# Fitting an antibody to MbtB

A helix-borne phenylalanine, flanked in sequence by charged residues, marks this site on the phenyloxazoline synthase MbtB from Corynebacterium. The binder is an antibody Fv. All structures and effects described here are model predictions, untested by experiment.

Target sequence: MSEQDDRTVGTVGTTGDAGGAVPAGAGTPGAGPAELDAVMDRLTAKVAGLMNIGVSEIDPEEELMDQGLDSVRLVEVVSFLREQGYRADFADLAEDSSLSAWRELLEDLGEDLGD

Starting design: VH: EVQLVQSGAEVKKPGASVKVSCKASGYGFTKQIFHWVRQAPGQGLEWIGGIEMILDDPFYRRKFQGRVTMTADTSTSTVYMELSSLRSEDTAVYYCARPENPMSPSLDYWGQGTLVTVSS VL: DVQVTQSPSSLSASVGDRVTITCRSSQSTKRSGKKDALSWYLHKPGKAPQLLIYEATNLESGVPDRFSGSGSGTDFTLTISSLQPEDFATYYCQQKYLSENTFGQGTKVEIK

The predicted pose of the binder on its target:
Amino acid sequence: MSEQDDRTVGTVGTTGDAGGAVPAGAGTPGAGPAELDAVMDRLTAKVAGLMNIGVSEIDPEEELMDQGLDSVRLVEVVSFLREQGYRADFADLAEDSSLSAWRELLEDLGEDLGD
Amino acid sequence: EVQLVQSGAEVKKPGASVKVSCKASGYGFTKQIFHWVRQAPGQGLEWIGGIEMILDDPFYRRKFQGRVTMTADTSTSTVYMELSSLRSEDTAVYYCARPENPMSPSLDYWGQGTLVTVSS
Amino acid sequence: DVQVTQSPSSLSASVGDRVTITCRSSQSTKRSGKKDALSWYLHKPGKAPQLLIYEATNLESGVPDRFSGSGSGTDFTLTISSLQPEDFATYYCQQKYLSENTFGQGTKVEIK
């Protein structure tokens, strides 16, 4: 039947609520560091949801694919980033799948678009 | 065994369009990414763009934006590149290529190439 | 725009020589220090390019172990430890950065 998962204490698969998404029409990348921080917070919550763990269980310096994010779920990450206005592809994300590396990736993508 | 088999050579006049096909064999066509690369006479390899199949998403080098269209037909496992408003400098051998998997940045498998000649 | 420069543009060598070819990118791959998005290809007239090295240092299956790749970040080297008759060709490096793929201008290796 349903499986108990101790890592879901206090969080019940309802991530992606009003706290994450930028409204439609406001998904233009290239904003300053505070905007990137907000995107990274939403991305981290998205990934934690995909991995069915809490955000605090993610080591931002270790590759997510070594922490339980599989390649099937990577499609959802790419789609999410495109909804946020960042055109990252699978090779970019897989090159180093740590959140810290992804922050650098988004920063670079934002600078290119900001020109 | 992955194989990429391209359509035959084309001769075109300036201003025309050409559509080159690349038929893929092997597993996973709908989960792949395909690239197009060309080599003009006496020149090096030049990446043109690609199409990502999972999201049905073509992407092009800026130089070709507006003149190139990349499409696919999943029923025949074939990708296409169409280049319009041809000029003499578009004379080249056109290759399709794909990585081992979509997360890899390298181009593991290549078609045999298609010579496109644009001449008055 | 990423620029990828190979050196030398051409060289002459004999069978058995050790050959080195360098590739330099204008864009650092620091966020890819674990895996560099840099590949090496061999290309002969009338044939499709052949992948030799992927991720800067990994030998592609079926490629002889006289080929090796090294480097990281912006500076990369392809080495052929003992040149064979079939190795006379043009060699290209290729870098992926963001959505763009860029080939170096090529290095032609000719028989002396």

Numbering is sequential along each chain, and binder residues carry VH or VL. Initially, VH E52, I54 and P102 touch that phenylalanine, target F90. Each mutant is compared with the template, the best design so far.

## 1. VH M103→F

What does an aromatic ring do in CDR-H3? The ranking stays about level, so methionine remains. The ring keeps methionine's contacts with target S71, L74 and A94 and trades M65 for F90, apparently an even exchange.

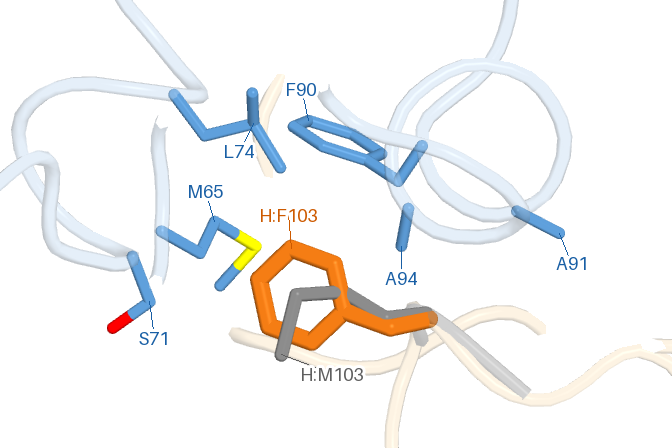
VH M103→F, with the old side chain gray, the new one orange, and target residues including L74, F90 and A94 blue. Each close-up shows one of several predicted models, with close polar atoms joined by dashes; only those that persist from model to model count as bonds in the text.

## 2. VL S99→T

Does an extra methyl group matter in CDR-L3? The predicted effect is neutral, and the template stands. Serine only grazes target R87, D89 and D92; threonine, in a shifted pose, grazes R87 alone.

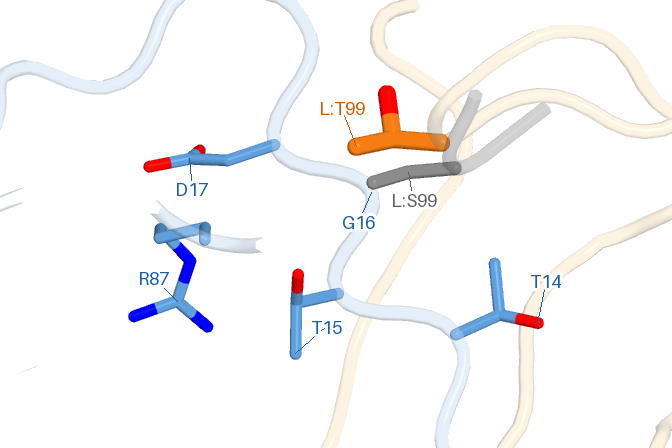
VL S99→T near target R87, with the old binder overlaid on the new pose.

## 3. VH P102→I

What if isoleucine replaces this CDR-H3 proline? The mutant ranks higher and becomes the template. Both residues rest against target F90, but the larger, branched isoleucine may fit the ring better or let the loop relax. Elsewhere, VL S32 gains a hydrogen bond to target D96, and VL K34 a salt bridge to target E63.

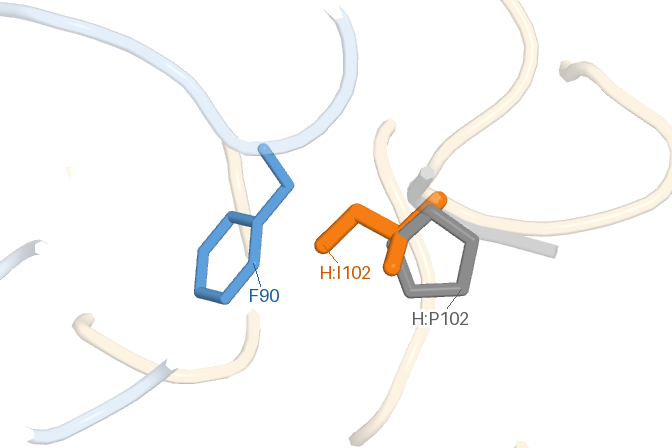
VH P102→I beside target F90.

## 4. VL K30→N

How does removing this CDR-L1 charge play out? The rank hardly moves, and lysine stays. Both side chains merely brush target E95, so the charge probably contributes little.

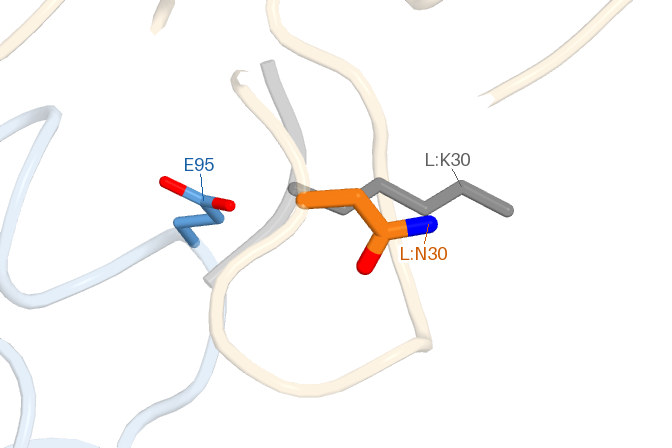
VL K30→N near target E95.

## 5. VH S104→G / VL S32→G

What happens when serines in CDR-H3 and CDR-L1 both become glycine? The predicted effect is strongly negative. In the template, VH S104 skims target A91, while VL S32 hydrogen-bonds to target D96. The mutant cannot be placed reliably on the target. A lost bond or floppier loops could be responsible, but neither mutation can be singled out.

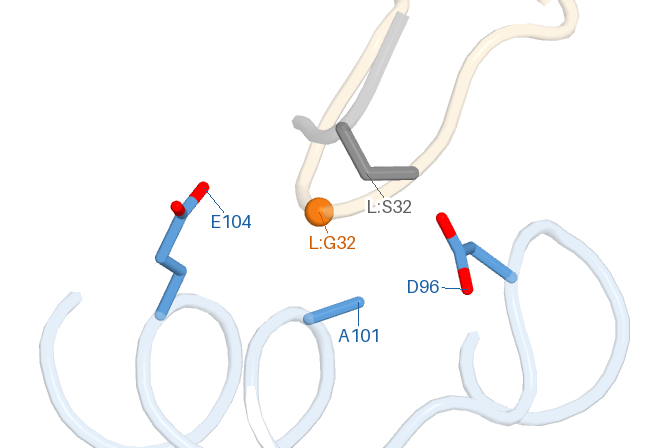
VL S32→G overlaid on the earlier pose, near target D96, A101 and E104.

## 6. VH E52→M

How does methionine compare with glutamate in CDR-H2? It ranks lower, although it keeps the contact with target F90 and adds R82 and D89. Glutamate's charge may better suit a neighborhood containing target R82. Touching more residues need not improve a design.

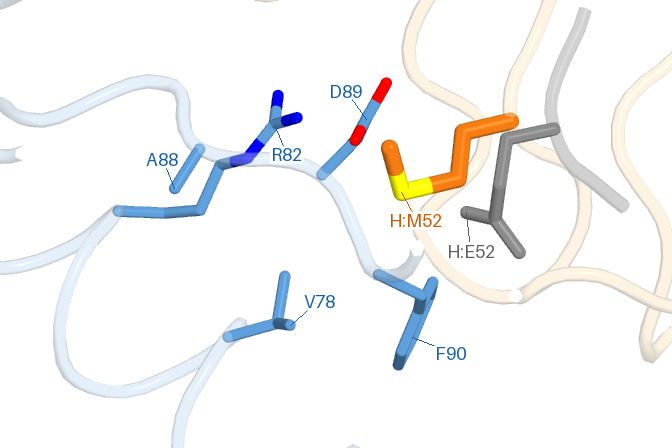
VH E52→M among target R82, D89 and F90.

## 7. VL S32→R

What does arginine do at this CDR-L1 position? It leaves the ranking essentially unchanged, so serine stays. The hydrogen bond to target D96 gives way to salt bridges with E61, D96 and E104, plus packing against S100 and A101. The cost of desolvating and ordering a long side chain may offset these gains.

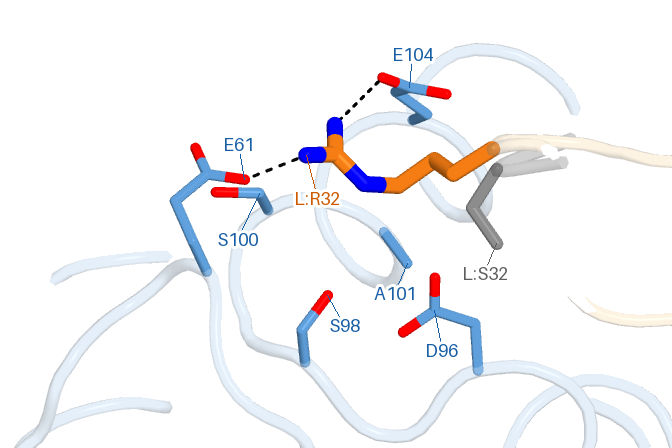
VL S32→R with target E61, D96 and E104.

## 8. VL L98→V

Does shortening this CDR-L3 side chain matter? The mutant ranks alongside the template, which is retained. Leucine lies against target D108 and L109, and valine keeps the hydrophobic partner, L109. Next door, VL S99 gains a hydrogen bond to target D92.

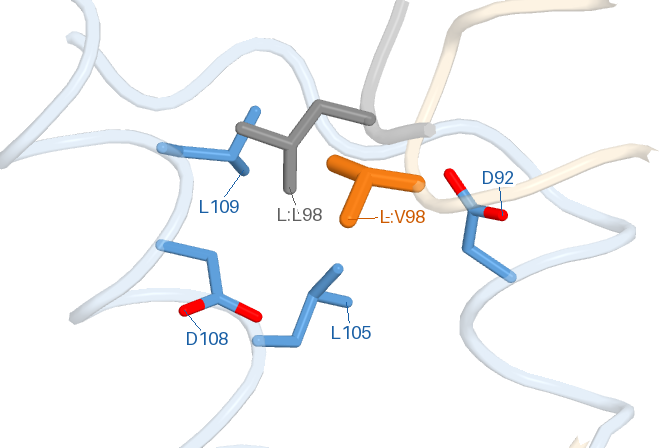
VL L98→V beside target D108 and L109.

## 9. VL L98→W

And tryptophan at the same position? This mutant ranks far lower. No dependable pose emerges, so its contacts are unknown. Since leucine and valine both fit against target L109, the bulky indole plausibly exceeds the space available.

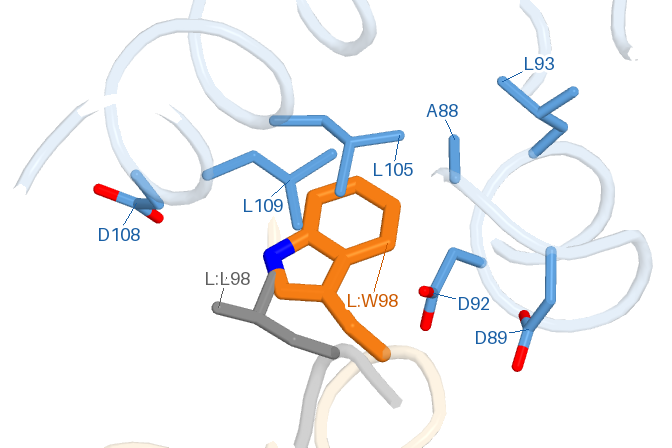
VL L98→W overlaid on the earlier pose, near target L105, D108 and L109.

## 10. VL T29→H

What follows from placing histidine in CDR-L1? There is little predicted effect, and threonine stays. A glancing contact with target E95 becomes a hydrogen bond. As the pose shifts, target D96 loses its bond to VL S32 and pairs with VL R31, so gains and losses may cancel.

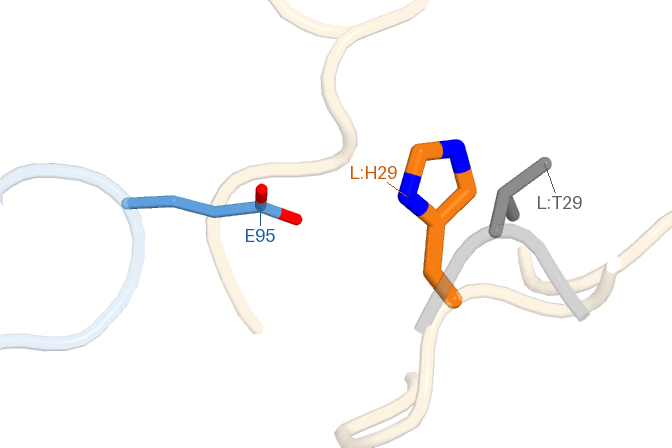
VL T29→H beside target E95.

## 11. VL S99→N

How does an amide fare at this CDR-L3 position? The predicted effect is positive, and the mutation joins the template. Where serine scarcely reaches target R87, asparagine packs against it and forms hydrogen bonds, including one to its backbone. VH F59 also gains contact with that arginine. The amide probably supplies reach and bonding geometry that serine and threonine lack.

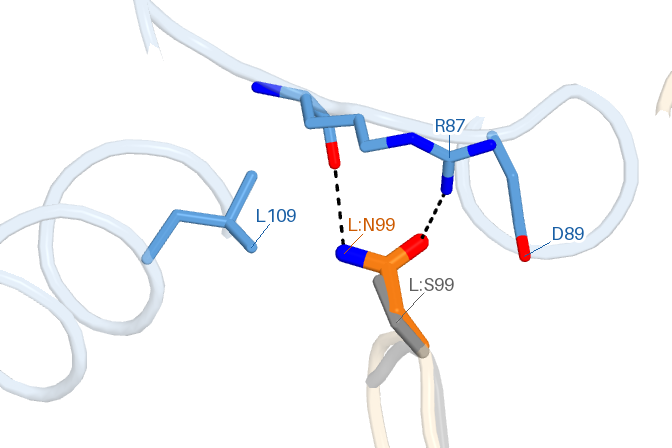
VL S99→N near target R87 and D89, with the old binder overlaid on the new pose.

## 12. VH D56→H / VH D57→L

What comes of replacing two neighboring CDR-H2 aspartates? The pair ranks lower. VH position 56 has no lasting target contact in either form. VH D57 makes salt bridges with target R82 and R87, whereas leucine only leans on R87, and the pose shifts. Losing those bridges is a likely cause, though the mutations are not tested separately.

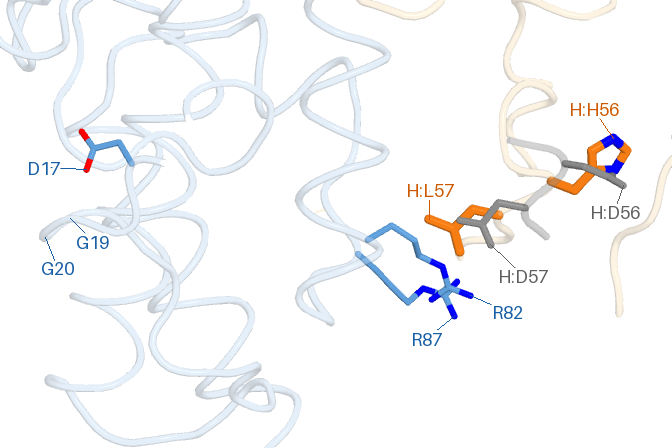
VH D56→H / VH D57→L near target R82 and R87.

## 13. VH M103→F / VH P105→T

What if the CDR-H3 phenylalanine returns alongside a proline-to-threonine mutation? The combination ranks higher and becomes the template. Phenylalanine keeps methionine's contacts with target L74, F90 and A94 but loses M65. Threonine, like proline, just grazes target A91, and VL K34 gains contact with target E95.

These contacts do not readily explain the gain. Replacing proline might help the loop seat the ring, but phenylalanine's neutral result comes from an earlier template and threonine is never tried alone, so neither gets sole credit.

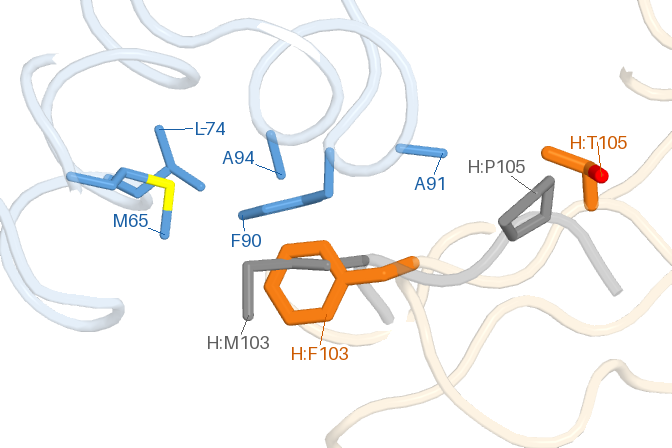
VH M103→F / VH P105→T with target M65, L74, F90, A91 and A94.

## 14. VL N99→H

How does histidine compare with asparagine in CDR-L3? Its predicted effect is negative, so asparagine stays. Histidine keeps the hydrogen bond to the backbone of target R87 and touches D89, but loses the other bond to R87. VH F59 also parts from that arginine. The ring seems to reproduce only part of the amide's fit.

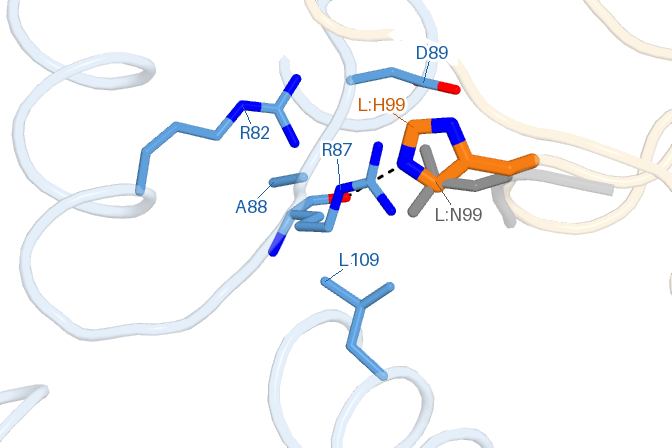
VL N99→H beside target R87 and D89.

## What this target wants

The best design carries VH P102→I / VH M103→F / VH P105→T / VL S99→N and ranks far higher than the start.

Final design: VH: EVQLVQSGAEVKKPGASVKVSCKASGYGFTKQIFHWVRQAPGQGLEWIGGIEMILDDPFYRRKFQGRVTMTADTSTSTVYMELSSLRSEDTAVYYCARPENIFSTSLDYWGQGTLVTVSS VL: DVQVTQSPSSLSASVGDRVTITCRSSQSTKRSGKKDALSWYLHKPGKAPQLLIYEATNLESGVPDRFSGSGSGTDFTLTISSLQPEDFATYYCQQKYLNENTFGQGTKVEIK

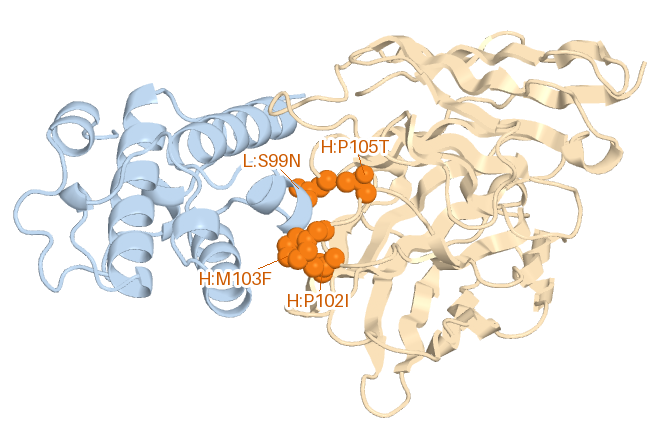
The final complex, with the target pale blue, the binder pale orange, and side chains that differ from the start as orange spheres.

The predictions favor hydrophobic side chains around target F90, supplied by VH I54, I102 and F103, the last in combination with VH T105. Target R82 and R87 pair with an acid at VH 57, and R87 is best served by asparagine among the residues tried at VL 99. Basic VL R31, K34 and K96 meet the target's acidic E63, D89, D92, E95 and D96, while a modest aliphatic residue at VL 98 suits target L109.

The predictions weigh most heavily against tryptophan at VL 98 and the paired glycines at VH 104 and VL 32. They also disfavor methionine at VH 52, histidine in place of VL N99, and the joint replacement of VH D56 and D57. Extra polar contacts from VL 29 or 32 bring no clear predicted benefit.